# Designing a minibinder against a TetR/AcrR family regulator

The target is the TetR/AcrR family transcriptional regulator C-terminal domain-containing protein from Actinomycetes.

Target sequence: MAGARPPNTPTLARIPEYGLRALEDSGLSLPQAATVIYTAVHYTFGHVIEEQDSADAQLTKEFERAYPTVARTMTEGRRAGLTATDVFDAGLSLIIGKQ

Starting binder: GKKRKKKTFAIFPHLIYFFIKLVKKKLGSSEYFEKFLKKIDKLVSKEVSEEKRFKFLEKFVKKYAKKNPKDKEFINQLSSYLKKLERLINFLEN

The two are predicted to dock like this:
Amino acid sequence: MAGARPPNTPTLARIPEYGLRALEDSGLSLPQAATVIYTAVHYTFGHVIEEQDSADAQLTKEFERAYPTVARTMTEGRRAGLTATDVFDAGLSLIIGKQ
Amino acid sequence: GKKRKKKTFAIFPHLIYFFIKLVKKKLGSSEYFEKFLKKIDKLVSKEVSEEKRFKFLEKFVKKYAKKNPKDKEFINQLSSYLKKLERLINFLEN
Repeated sequence: MAGARPPNTPTLARIPEYGLRALEDSGLSLPQAATVIYTAVHYTFGHVIEEQDSADAQLTKEFERAYPTVARTMTEGRRAGLTATDVFDAGLSLIIGKQ
Repeated sequence: GKKRKKKTFAIFPHLIYFFIKLVKKKLGSSEYFEKFLKKIDKLVSKEVSEEKRFKFLEKFVKKYAKKNPKDKEFINQLSSYLKKLERLINFLEN
């Protein structure tokens, strides 16, 4: 499948089978639709992991000195009022092609 | 609208597939996991509201959290993922 490996457990294959049948019934091109959907799903979980890791991060002077561009990106986003939700939405827009 | 509900029904199985894989990694091939799969089959094969679908998944996470209160990282990952999946669906439907 585009954007996903075939299930290695036969019982789990029932779920994508139902989903693909439903997409096909709605008239969508399966390869393109599956690619967009699974890319968005993988991005979503990756964003969950990144947010969880970032919640533990601290902006120390040592960190700022070692990684000044990363630190500046965080502070500039904070000053601009850019929330984690805003970043997530922006990524979705890129994947799905919405402006 | 009717088209909005059909779109949600069409994409929900794909969104939940990754959630199921996360749960399987944690629970293995247990009786508890098989009962979960059985209920999921009903959710993806029936036309039910988006609210009922997510309510079921949220209840699953809450029950898991009660039985496994020390597994905070996994519980938080599942909860956050569900919240973002709900947002993803809204994004796709608008």

All structures and binding effects described here are computed predictions, not measurements.

## Mutant 1

What do A10->P and L22->M, both in the binder's first helix, do?

Prediction: Computed binding goes down, and no reliable pose emerges. In the parent sequence, A10 touches target A22 and L23, while L22 meets target F45. Proline may distort the helix, but the two effects cannot be separated.

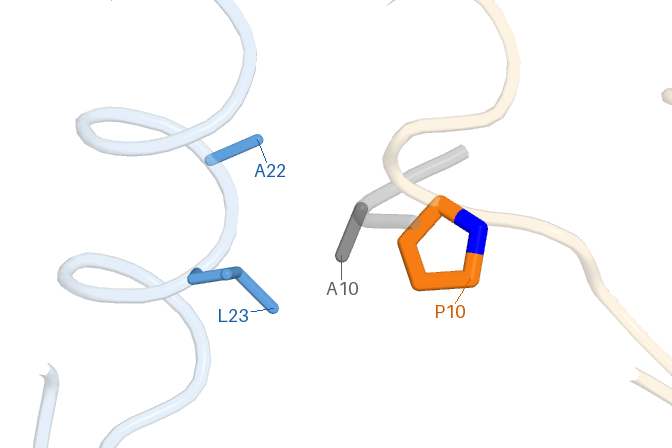
A10->P, overlaid on the earlier pose, near target A22 and L23, with old side chains gray, new ones orange and target residues blue in all close-ups. These views use one predicted model apiece and draw its polar contacts as dashes; a bond that most other predictions lack is treated as absent in the text.

## Mutant 2

How does the binder fare with S80->G and R87->Q in its fourth helix?

Prediction: The pair is predicted to diminish binding, leaving the pose uncertain. Glutamine cannot reproduce R87's salt bridge to target D89. Glycine removes the side chain facing target V48 and may loosen the helix.

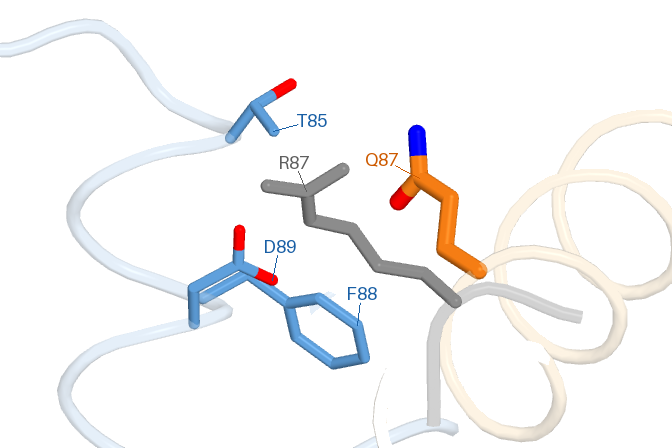
R87->Q with target T85, F88 and D89.

## Mutant 3

What follows from K3->M and K6->L at the start of the first helix?

Prediction: Computed binding goes up, and this mutant becomes the parent sequence. Neither lysine has a steady target contact, whereas M3 reaches target A33, V36 and I96, and L6 meets target L28 and I37. Covering this nonpolar patch probably outweighs the loss of binder H14's hydrogen bond to the target L20 backbone.

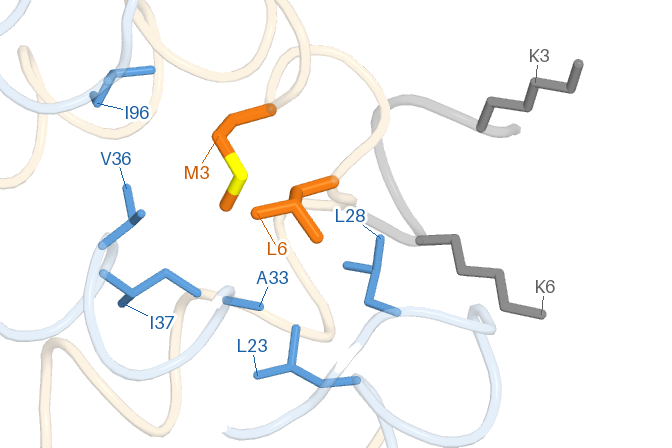
K3->M and K6->L, with the old binder overlaid on the new pose, near target L23, L28, A33, V36, I37 and I96.

## Mutant 4

What does the neighboring edit K7->I do?

Prediction: It is predicted to diminish binding. K7 has no lasting target contact to lose, and I7 yields no dependable pose, so contacts leave this result unexplained.

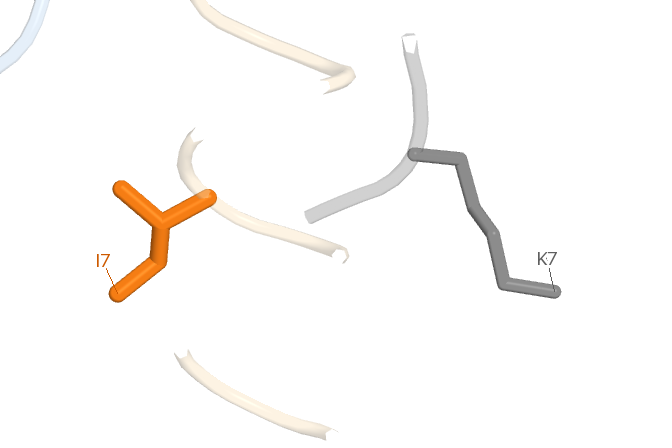
K7->I overlaid on the earlier pose, with no target residue close enough to draw.

## Mutant 5

What happens with K46->S in a binder loop and L85->F in the fourth helix?

Prediction: Computed binding stays about level, and neither edit is kept. Binder position 46 makes no steady target contact either way, and F85, like the leucine, only grazes target T44. The extra bulk apparently finds little to cover.

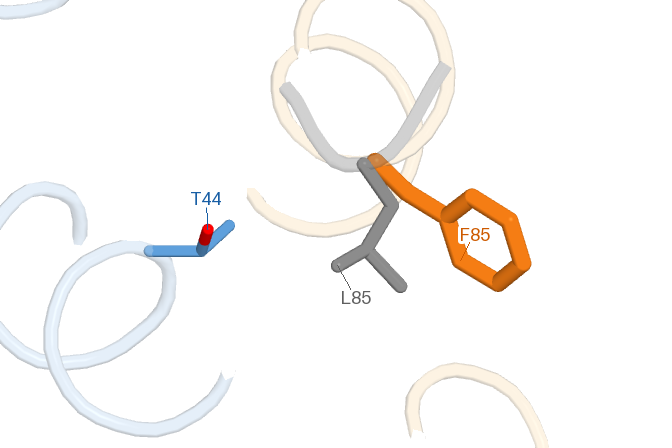
L85->F beside target T44.

## Mutant 6

How do M3->F and A10->K affect the binder?

Prediction: They leave predicted binding much the same, so the parent sequence stands. F3 adds target L28 and I37 to methionine's partners. K10 gives up target L23 but forms a salt bridge with target D25. Losses elsewhere, including binder E73's backbone hydrogen bond to target Q52, may offset these gains.

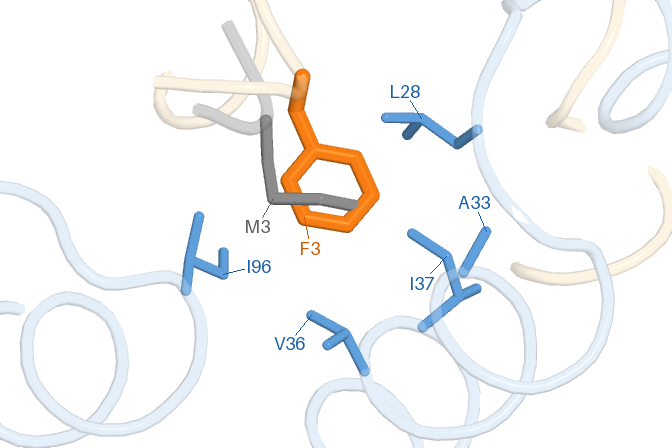
M3->F among target L28, A33, V36, I37 and I96.

## Mutant 7

What does L22->N do on its own?

Prediction: Computed binding goes down sharply, with no trustworthy pose. Binder L22 rests against the ring of target F45. Asparagine is polar and less comfortable in a helix, so it probably makes a poor substitute on this greasy surface.

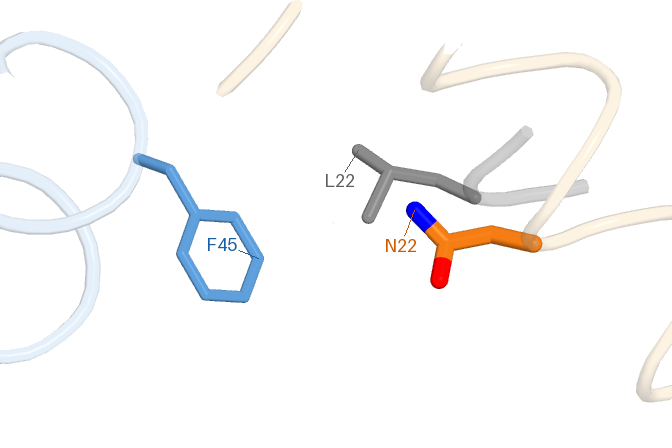
L22->N beside target F45.

## Mutant 8

What comes of I20->V in the first helix and E34->D in the second?

Prediction: Computed binding hardly moves, and both edits are dropped. Binder I20 touches target L12 and I15; the shorter valine keeps only I15, yet seems to supply enough nonpolar surface. Neither acid at binder position 34 steadily engages the target.

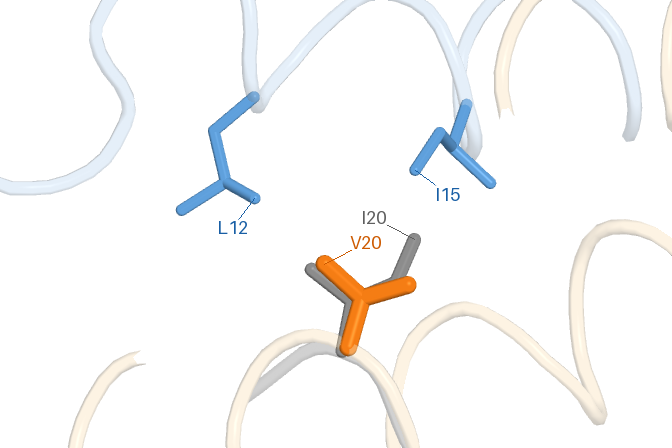
I20->V with target L12 and I15.

## Mutant 9

How does I20->E compare with the parent sequence?

Prediction: It is predicted to diminish binding greatly, and the pose becomes unreliable. Glutamate puts a charge where isoleucine meets target L12 and I15. Since valine is tolerated, nonpolar character appears to matter more here than exact size.

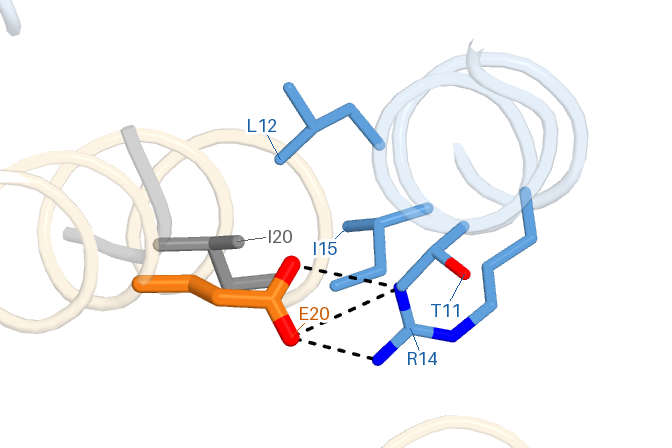
I20->E near target T11, L12, R14 and I15.

## Mutant 10

What is the effect of P13->L and L15->G in the first helix?

Prediction: Together they are predicted to boost binding, and both enter the parent sequence. Binder L13 keeps proline's contact with target Y18 but not G19, while position 15 only skims target V41 before and after. Nearby, binder K7 gains target V36 and binder A10 gains target G19, though other contacts are lost. Removing proline may let the helix settle better, but neither edit is tested alone.

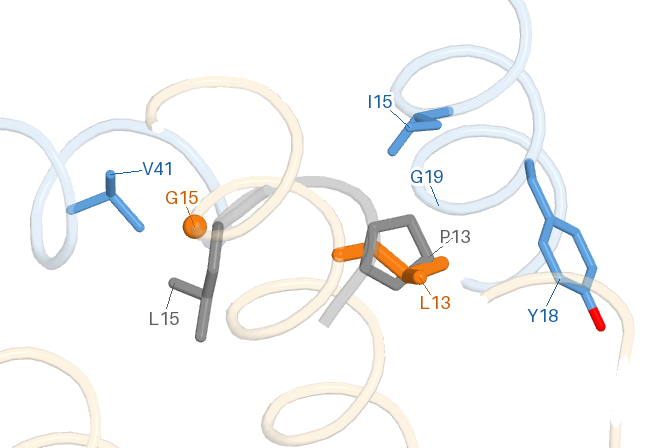
P13->L and L15->G with target I15, Y18, G19 and V41.

## Mutant 11

What do Y81->T and K84->H do in the fourth helix?

Prediction: Computed binding goes down. The smaller T81 retains target F45 but loses T44. H84 still touches target H47, V48 and F88, but lacks lysine's salt bridge to target E51. Binder Q77 also loses its hydrogen bond to target Q52. Either edit could be responsible.

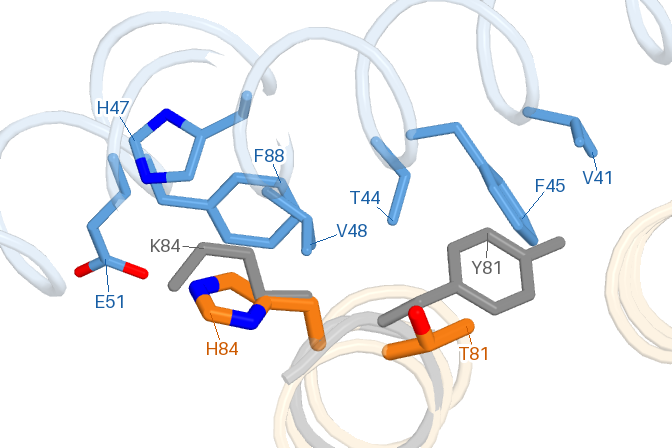
Y81->T and K84->H with target V41, T44, F45, H47, V48, E51 and F88.

## Mutant 12

How does the binder respond to L13->I and E34->R?

Prediction: Predicted binding is essentially unchanged, so neither edit carries forward. I13 adds target I15 and G19 to leucine's contact with Y18, without evident benefit. Binder position 34 still has no steady target partner, which may explain why reversing its charge is tolerated.

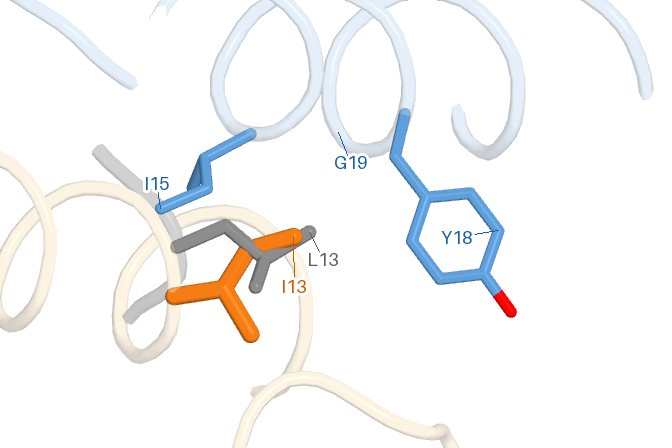
L13->I with target I15, Y18 and G19.

## Mutant 13

What results from A10->D in the first helix and D41->A in the second?

Prediction: The combination is predicted to diminish binding. D10 loses alanine's contact with target G19 and holds a charge against nonpolar target L23. A41 forfeits the salt bridge to target R14. Both costs are plausible, although the tolerance of K10 in mutant 6 shows that position 10 does not exclude every charge.

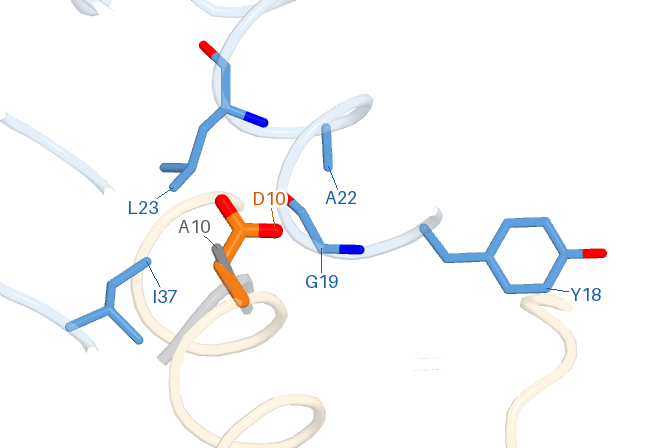
A10->D near target Y18, G19, A22, L23 and I37.

## Mutant 14

What happens with K7->Y and the loop edit S45->N?

Prediction: Computed binding holds roughly steady, and the parent sequence is retained. Y7 extends lysine's contact with target V36 to L23, L28 and A33. Unlike serine, N45 hydrogen-bonds to target Y18. Binder M3 and I11 lose target S26 and V36, respectively, so contacts may be traded as much as added.

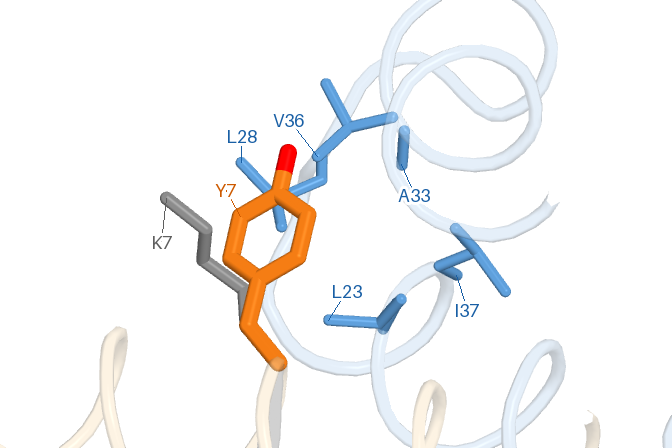
K7->Y among target L23, L28, A33, V36 and I37.

## Mutant 15

How do Y17->W in the first helix and Q77->S in the fourth turn out?

Prediction: Computed binding goes down. W17 keeps tyrosine's contacts with target L12, I15 and P16 and adds a hydrogen bond to the L12 backbone. S77 preserves the hydrogen bond to target Q52 but no longer reaches target F45. That loss may matter, though the bulkier tryptophan could also contribute.

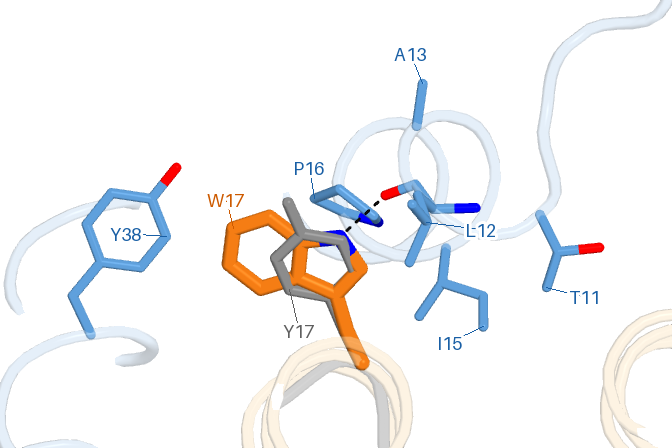
Y17->W near target T11, L12, A13, I15, P16 and Y38.

## Mutant 16

What does K84->Y do by itself?

Prediction: This edit is predicted to boost binding and joins the parent sequence. Tyrosine keeps lysine's contacts with target H47, V48 and F88, and replaces the salt bridge with hydrogen bonds to target E51 and H47. Binder S80 also gains a hydrogen bond to E51. A ring tipped with a hydroxyl seems to suit this mixed site, reaching polar partners that H84 does not bond with in mutant 11.

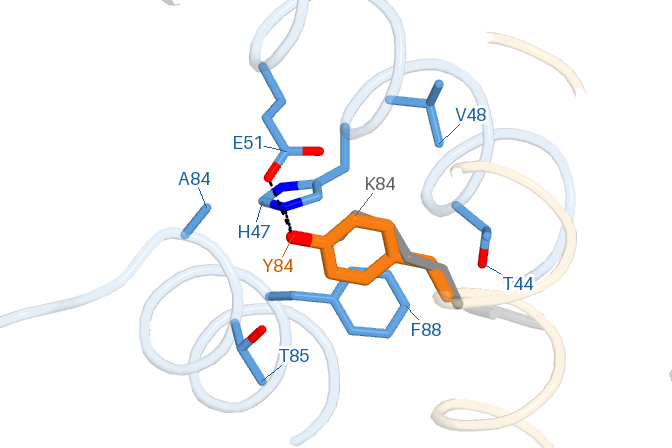
K84->Y with target T44, H47, V48, E51, A84, T85 and F88.

## Mutant 17

What is the outcome of H14->V in the first helix?

Prediction: Computed binding goes down, and the edit is discarded. Valine touches the same target residues as histidine: I37, Y38 and V41. However, binder L6 loses target A22 and L23, and binder I11 loses target V36. The smaller, branched side chain may seat the helix less well.

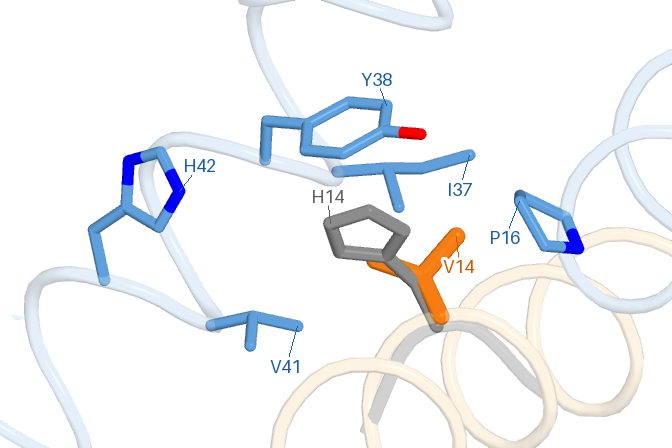
H14->V near target P16, I37, Y38, V41 and H42.

## What this target wants

The best design is mutant 16, carrying K3->M, K6->L, P13->L, L15->G and K84->Y. Its computed binding is far above that of the starting binder, and its interface is predicted with confidence.

Final binder: GKMRKLKTFAIFLHGIYFFIKLVKKKLGSSEYFEKFLKKIDKLVSKEVSEEKRFKFLEKFVKKYAKKNPKDKEFINQLSSYLKYLERLINFLEN

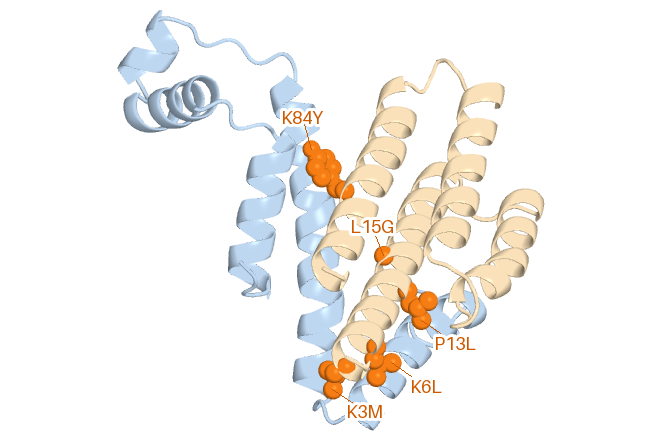
The final complex, with the target pale blue, the binder pale orange and side chains that differ from the start as orange spheres.

The binder's first and fourth helices carry most of the interface. In the first, the predictions favor nonpolar side chains at positions 3 and 6, near target A22, L23 and L28, at 20 against target L12, and at 22 against target F45. They prefer histidine to valine at 14, and the pair L13 and G15 to the original proline and leucine. Binder Y17 and F18 supply aromatic contacts around target I15 and F45, respectively.

In the fourth helix, the predictions favor tyrosine at 84, hydrogen-bonded to target H47 and E51. Paired edits suggest, less firmly, keeping Q77 by target Q52, Y81 against target T44 and F45, and R87 opposite target D89. Binder L88, F91 and L92, never varied, cover nonpolar surface around target L92 and I96.

The predictions argue most strongly against glutamate at binder position 20 and asparagine at 22, both facing nonpolar target surface. They also disfavor isoleucine at 7 and, in paired edits only, proline or aspartate at 10 and alanine at 41. Extra contacts alone do not reliably boost computed binding.